Fitting a nanobody to the sulfurtransferase subunit TusB

The starting design is a nanobody that sits with all three CDR loops against a patch of helix and strand on TusB, a subunit of an archaeal sulfurtransferase complex.

Target: MKTILFLNKLDPQAISLAEALREKGEEVDAVLIQDAVYLALRGGRYSADVERAVENGVRFYLLENDVEKRGIRHKLTADPELVDYDALVELLLREDRRVLNL

Starting nanobody: QVQLQESGGGLVQAGGSLRLSCAASGSIRGLLYTGWYRQAPGKQRELLASIILFDLTGYADSVKDRFTISRDNAKNTVYLQINSLKPEDTAVYYCNSLIEISEDFYENYWGQGTQVTVSS

The two are predicted to dock like this:
């Protein structure tokens, strides 16, 4: 199963869900937009959780515009992939994916 | 049975405006993505504007100052406002939506198109 977790809020429970899905053998992409990009802030409250999720095979994608306008591009932990709007839409339109809107 | 239907096309003079509608009907749980496209005779279909969850929108450079995409979730309808129309905007306009048809399961649907003709 291939799952996209689509997040616009600073919600650490989404990280726990992503890891649980990984433990069941799913491919998991976590797409963070708006304030959810702060989950990946280096030294932030949830940075250890994001780092652990990456070690467990969760892939993180952050909307580049949201990162840039918050001034945190150089302050992200775990080296997430930055995507523009077109790349984000392409991710969502891939076949054979479940999308969870959290 | 899920269907997409475009409406709002027609004949309009250069400089005019139209509002196109893309209405989803049937047993649907929601819309993840809707894109408006157009195709003129002999040309490739091109993406003009799209809207995804949380009302994030994107536009092709060729139309971004003249076209506006929006949606009404209560009606499962996505609109394309097309202003300052030029003869080169003449085309069949299509919508394409990624629609949740069952819990966490999405399928892609195309409408049948609506003709926009802009006279000089």
């Amino acid at each position: 199963m291939k799952t996209i977790l689509f997040l616009n809020k600073l919600d650490p429970q989404a990280i726990s869900l992503a890891e649980a899905l990984r433990e069941k053998g799913e491919e998991v992409d976590a797409v963070l937009i708006q304030d959810a990009v702060y989950l990946a802030l280096r030294g932030g409250r949830y940075s250890a959780d994001v780092e652990r999720a990456v070690e467990n095979g969760v892939r993180f994608y952050l909307l580049e515009n949201d990162v840039e306008k918050r001034g945190i591009r150089h302050k992200l932990t775990a080296d997430p992939e930055l995507v523009d709007y077109d790349a984000l839409v392409e991710l969502l339109l891939r076949e054979d994916r479940r999308v969870l809107n959290l | 049975q899920v269907q997409l239907q475009e409406s709002g096309g027609g004949l309009v003079q250069a400089g005019g405006s139209l509002r196109l509608s893309c209405a989803a009907s049937g047993s649907i749980r929601g819309l993840l993505y809707t894109g408006w496209y157009r195709q003129a005779p002999g040309k490739q279909r091109e993406l003009l504007a799209s809207i995804i969850l949380f009302d994030l929108t994107g536009y092709a450079d060729s139309v971004k100052d003249r076209f506006t995409i929006s949606r009404d979730n209560a009606k499962n309808t996505v609109y394309l406002q097309i202003n300052s129309l030029k003869p080169e905007d003449t085309a069949v306009y299509y919508c394409n939506s990624l629609i949740e048809i069952s819990e966490d399961f999405y399928e892609n649907y195309w409408g049948q198109g609506t003709q926009v003709t802009v006279s000089s």

The binder's CDR2 lies across the target's Phe6, Ile33 and Tyr85. CDR1 meets target Val89, Leu93 and Val99, and CDR3 reaches the strand from Arg98 to Leu100. Numbering is sequential along each chain, with no antibody scheme applied. All structures and binding outcomes here are computed, not measured. Each variant is made from the best design so far, called the baseline.

The first variant combines L32Y, G58I and L98F. The binder's Leu32 rests on target Val99, Gly58 grazes Tyr85, and Leu98 leans on Leu93. The result is predicted to be a much weaker binder than the baseline. It has no reliable pose to inspect, but all three side chains grow, so crowding is plausible.

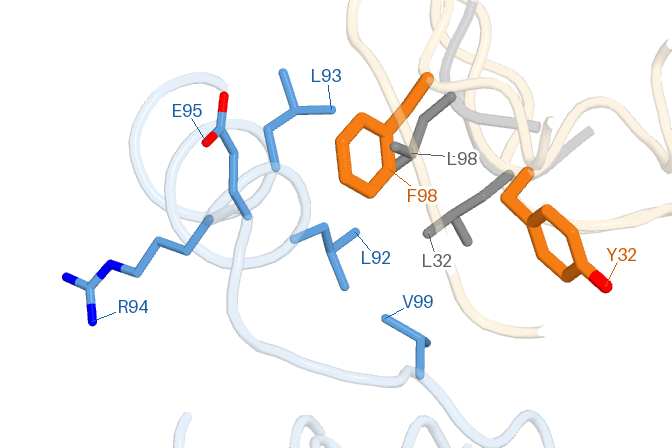
L98F and L32Y near target Leu93 and Val99, with old side chains gray, new ones orange and target residues blue. Each close-up shows one of several predicted models, with close polar atoms joined by dashes; the description keeps to bonds found in a majority of the models.

Next come I52V, L56F and D104T. In CDR2, Ile52 nestles against target Tyr85, Leu88 and Leu92 and Leu56 meets Ile33, while CDR3's Asp104 touches Arg98 and Leu100. With these substitutions, predicted affinity slips. The pose is uncertain, and no single substitution can be blamed.

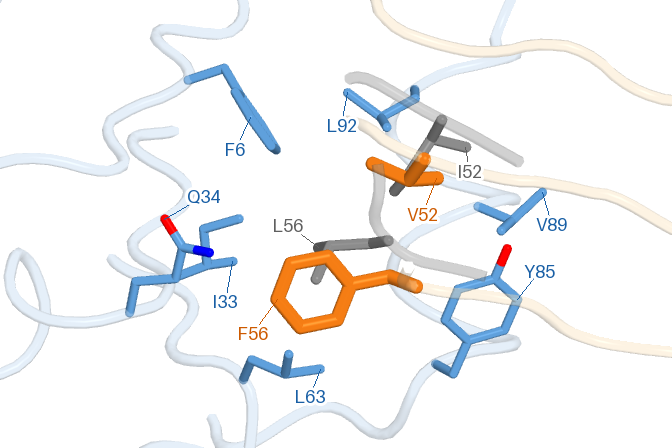
I52V and L56F beside target Ile33, Tyr85 and Leu92.

I52L, F54N and L56W revisit those two CDR2 positions and add Phe54, which covers target Phe6, Asn8, Ile33 and Asn101. With them in place, the target is expected to be engaged far worse. No dependable pose emerges. Losing the aromatic ring could matter, as could reshaping its neighbors.

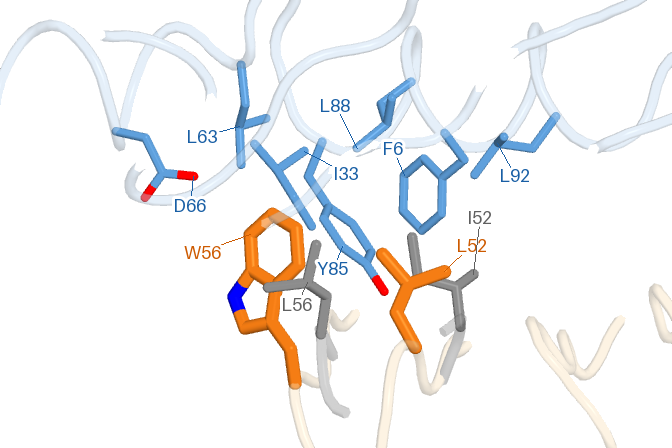
L56W and I52L among target Phe6, Ile33, Tyr85 and Leu88.

Another variant makes I52G, L98I and Y106Q, changing the binder residues that lie against target Tyr85, Leu93 and Val99, respectively. The computed verdict is a badly impaired binder, with no clear placement. Glycine removes the hydrophobic side chain at position 52, a possible cause that this combination cannot isolate.

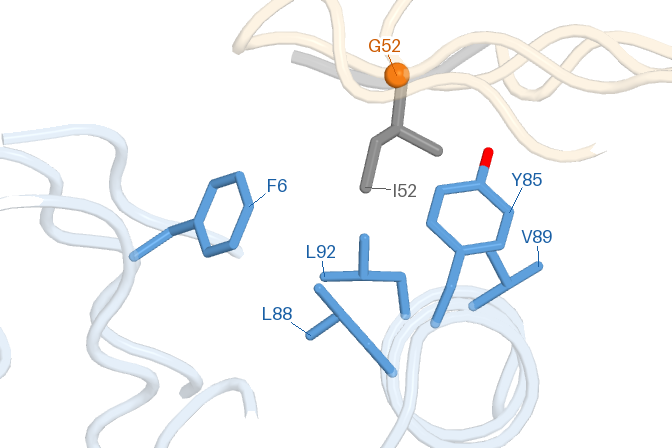
I52G, laid onto the earlier pose, with target Tyr85, Leu88 and Leu92.

I52R alone swaps the isoleucine facing target Tyr85, Leu88 and Leu92 for arginine. This variant is predicted to bind far worse. Its pose is unresolved, but a long, charged side chain probably suits this greasy spot poorly, since burying a charge means stripping away its water.

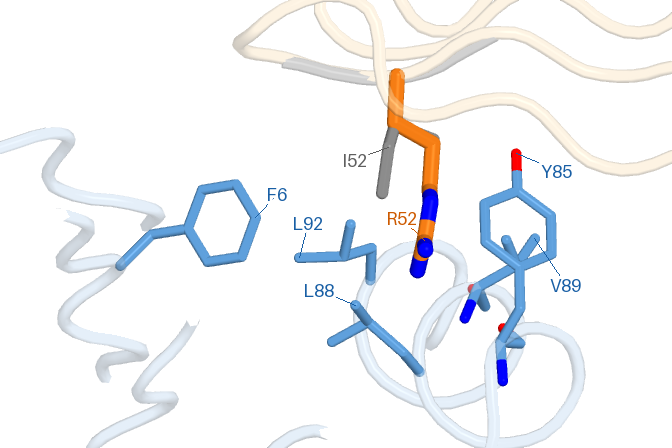
I52R, laid onto the earlier pose, with target Phe6, Tyr85 and Leu92.

Y106S replaces the CDR3 tyrosine resting on target Val99. In the model it is much the stronger binder, and it becomes the baseline. Ser106 only brushes target Arg97, but binder Leu56 now reaches Tyr85, and Asp104 trades its Leu100 contact for a salt bridge to Arg98. The gains lie elsewhere, suggesting that removing the ring lets the loops settle better.

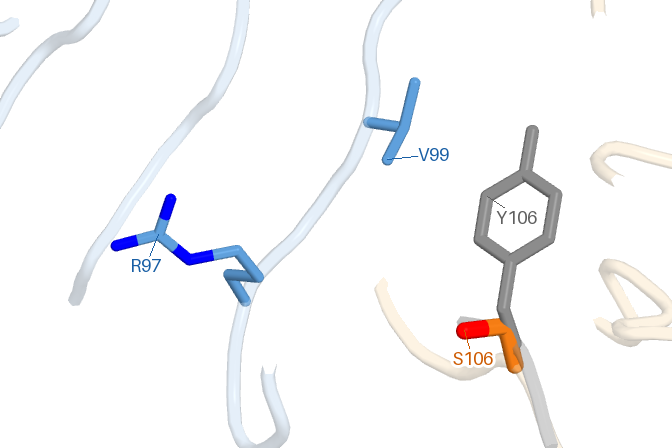
Y106S beside target Arg97 and Val99.

L56I alters the binder leucine that now touches target Ile33, Leu63 and Tyr85. Where this substitution is made, modelled affinity drops. Isoleucine keeps Ile33 and Tyr85 but loses Leu63. It is the same size as leucine but branches nearer the backbone, so shape seems to count here.

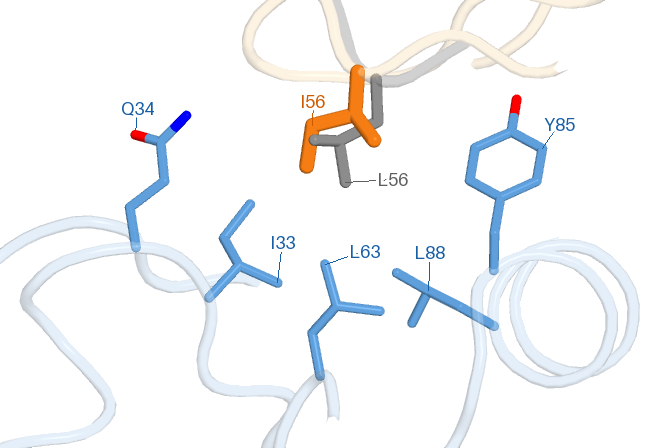
L56I with target Ile33, Leu63 and Tyr85.

S50A changes a CDR2 serine that hydrogen-bonds to target Tyr85 through both backbone and side chain. With alanine in place, predicted engagement is far worse than the baseline's. The model cannot place the binder with confidence. Alanine lacks only the hydroxyl, so that group's hydrogen bond is probably important.

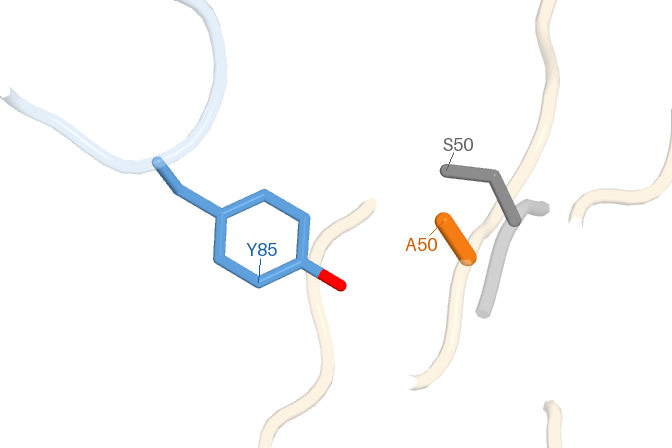
S50A next to target Tyr85.

D104S replaces the CDR3 aspartate that forms the salt bridge with target Arg98. The computed verdict is an equivalent binder, and the baseline keeps Asp104. Serine scarcely reaches Arg98, so the bridge appears to add little, as is common for ion pairs exposed to water.

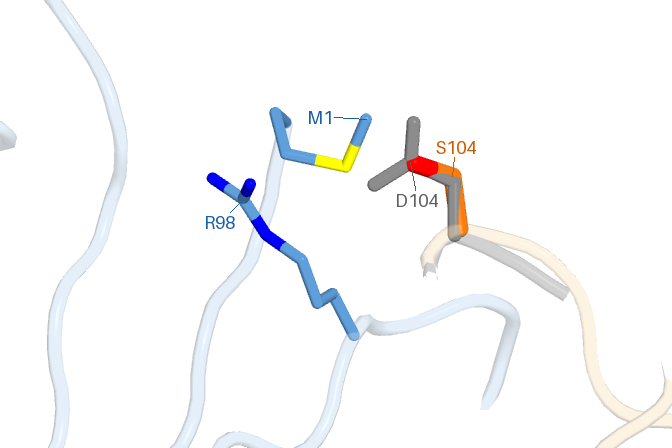
D104S with target Met1 and Arg98.

L56R puts arginine where the binder's leucine meets target Ile33, Leu63 and Tyr85. The prediction is that it binds much worse. No trustworthy pose results, though a charged group is likely a poor match for those largely nonpolar partners.

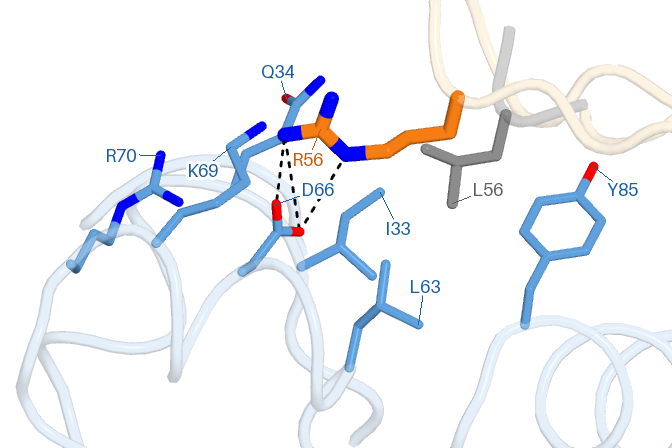
L56R among target Ile33, Leu63, Asp66 and Tyr85.

Y33Q turns to CDR1, where Tyr33 lies against Val89 and Leu93 on the target's helix. This variant is expected to be by far the weaker binder. Its placement is unclear, but a flexible, polar glutamine probably cannot cover those side chains as a flat ring does.

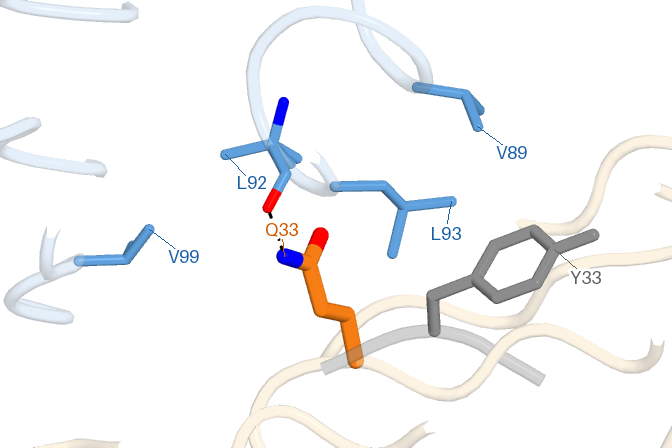
Y33Q facing target Val89, Leu92 and Leu93.

Y33F, L53F and E103L come together. Besides the same Tyr33, they change binder Leu53, which sits on target Phe6, and Glu103, which skims Arg98 and Leu100. Predicted affinity falls sharply. Phe33 adds target Leu92, Phe53 adds Asn101, Leu103 grazes Asn101, and Leu56 gains a backbone hydrogen bond to Tyr85. However, binder Phe54, Leu56 and Leu98 lose Phe6, Ile33 and Leu93, respectively, which may outweigh the gains.

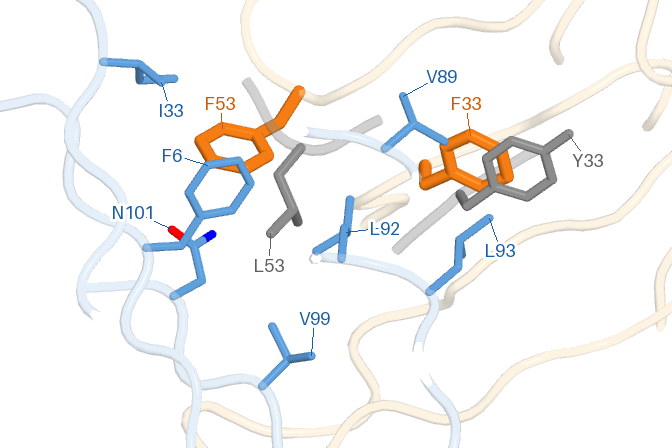
L53F and Y33F with target Phe6, Val89, Leu92 and Asn101.

L56F, this time alone, replaces the leucine against target Ile33, Leu63 and Tyr85. With phenylalanine in place, the target is engaged far worse in the model, and the pose is doubtful. Taken with isoleucine and arginine, this suggests that the site prefers leucine's particular shape as well as its hydrophobicity.

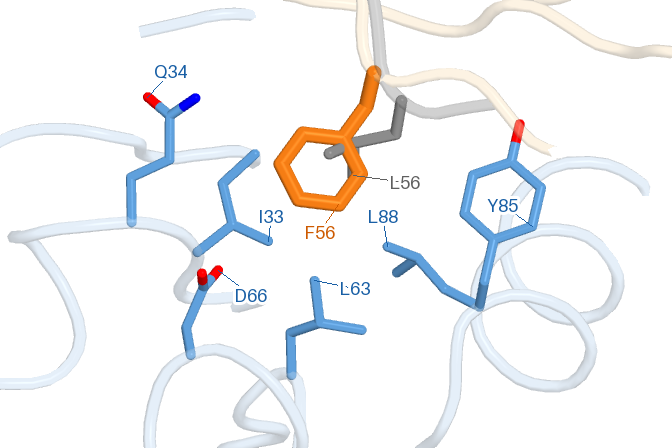
L56F near target Ile33, Leu63 and Tyr85.

Y33W exchanges the binder's ring over target Val89 and Leu93 for tryptophan. The predicted verdict is a severely impaired binder. There is no firm pose to explain why, but tryptophan may be too bulky for a site where glutamine offers too little nonpolar surface.

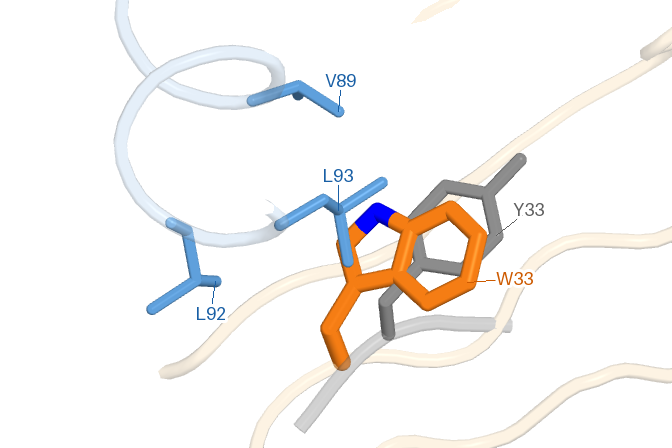
Y33W beside target Val89, Leu92 and Leu93.

I51R, L53F and F54G all fall in CDR2. Ile51 lightly touches target Tyr85, Leu53 meets Phe6, and Phe54 spans Phe6, Asn8, Ile33 and Asn101. This one is expected to bind worse. Arg51 stays marginal, Phe53 spreads onto target Asn8 and Asn101, and the Gly54 backbone bonds to Gln34. Contacts also shift elsewhere, with CDR3 gaining Val99 but losing Leu93 and the salt bridge. The new ring may only partly replace the old one.

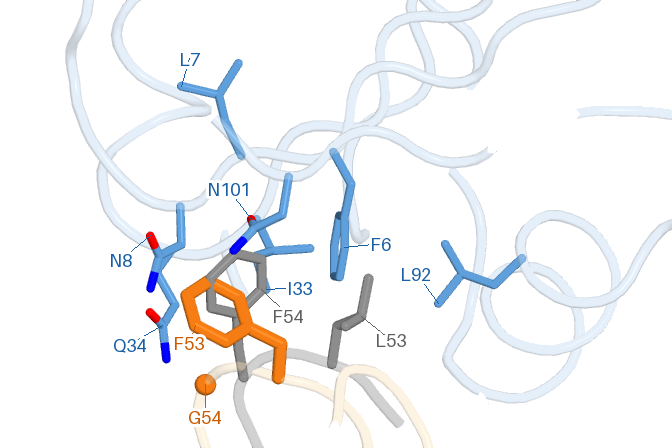
L53F and F54G with target Phe6, Asn8, Gln34 and Asn101.

L53P, F54G and L56I change the CDR2 side chains covering target Phe6, Ile33 and their surroundings. The variant is computed to be a much weaker binder, with no settled pose. L56I is unfavorable alone, and proline and glycine may further disturb the loop while removing nonpolar surface.

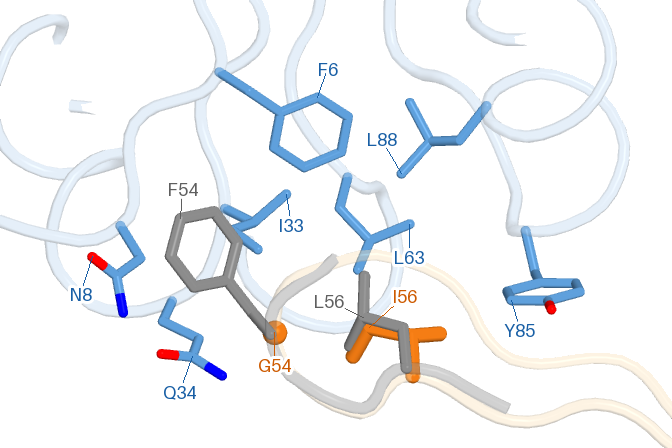
L56I and F54G, laid onto the earlier pose, with target Phe6, Ile33 and Tyr85.

G58K, E100Q and N108Q follow. Binder Gly58 grazes target Tyr85, Glu100 grazes Val99, and Asn108 has no consistent partner. Predicted affinity climbs steeply, making this the baseline. Lys58 lies along target Tyr85 and forms a salt bridge with Asp86. Gln100 rests on Leu100 and hydrogen-bonds to the Asn101 backbone, while Gln108 touches Leu93 and bonds to its backbone.

The pose shifts too. Binder Phe54 leaves target Phe6, Asn8 and Ile33, as Ile52 picks up Phe6, Leu53 gains Asn8, and Leu32 gains Asn101. Recruiting nearly idle positions probably explains the improvement, though the credit cannot be divided among the substitutions.

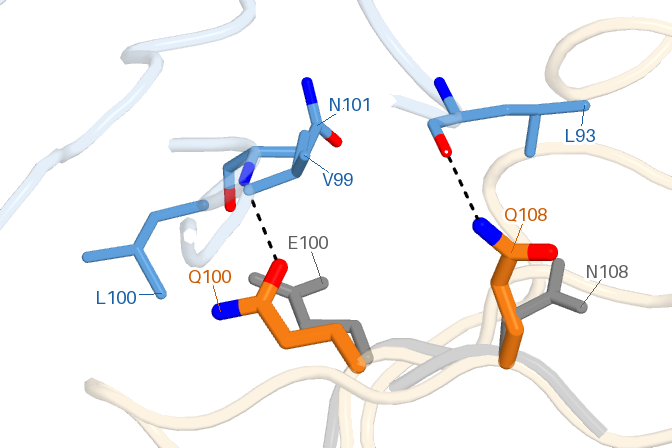
E100Q and N108Q, with the old binder laid onto the new pose, near target Leu93, Leu100 and Asn101.

L53Y, T57I and S106W are made on that baseline. Binder Leu53 touches target Phe6 and Asn8, Thr57 brushes Tyr85, and Ser106 now sits on Val99 and bonds to its backbone. With these in place, modelled engagement is far worse. Tyr53 adds target Ile33 and a hydrogen bond to Asn101, Ile57 stays marginal, and Trp106 extends from Val99 to Asn101. Despite further gains elsewhere, binder Ser50 loses its backbone bond to Tyr85, Ile52 loses Leu92, and Leu32 loses Val99. The larger rings may pull the central contacts out of position.

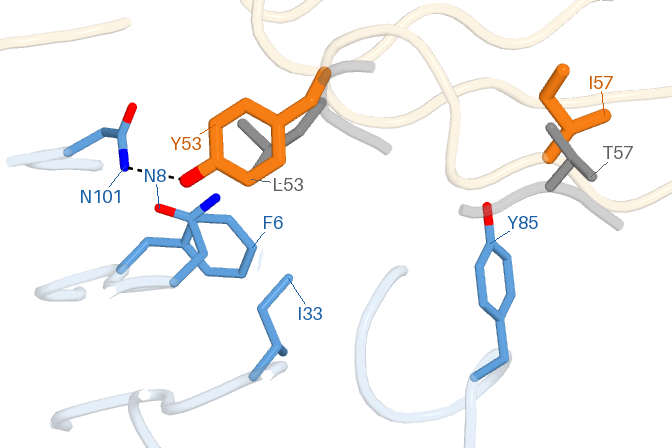
L53Y and T57I with target Phe6, Asn8, Tyr85 and Asn101.

The best design overall carries G58K, E100Q, Y106S and N108Q. It is predicted to bind far better than the start, and its interface is modelled with confidence.

Final nanobody: QVQLQESGGGLVQAGGSLRLSCAASGSIRGLLYTGWYRQAPGKQRELLASIILFDLTKYADSVKDRFTISRDNAKNTVYLQINSLKPEDTAVYYCNSLIQISEDFSEQYWGQGTQVTVSS

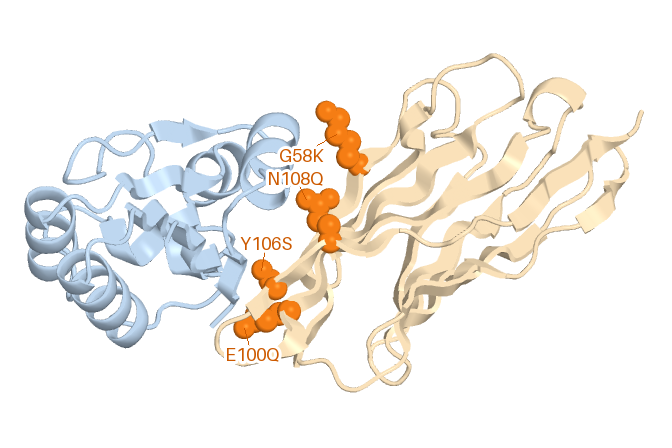
The final complex, with the target pale blue, the binder pale orange and side chains that differ from the start as orange spheres.

Against TusB, the predictions favor a closely fitted hydrophobic center built around the target's helix. Binder Ser50 offers a hydroxyl to target Tyr85, Ile52 and Leu56 set medium-sized aliphatic side chains against that same ring, and Tyr33 covers Val89 and Leu93. Binder Leu32, Leu53 and Leu98 complete the nonpolar surface, although none is tested alone.

Around that center, the predictions favor polar side chains: a small serine at binder position 106 and, as a set, lysine at 58 reaching target Asp86 with glutamines at 100 and 108 reaching the target's backbone. The charge at 104 appears dispensable. They disfavor arginine at 52 or 56, a different branching or a ring at 56, glutamine or tryptophan at 33, and losing the hydroxyl at 50. Extra aromatic bulk also deserves caution, since the variants that gain contacts this way give up established ones and are predicted to bind worse.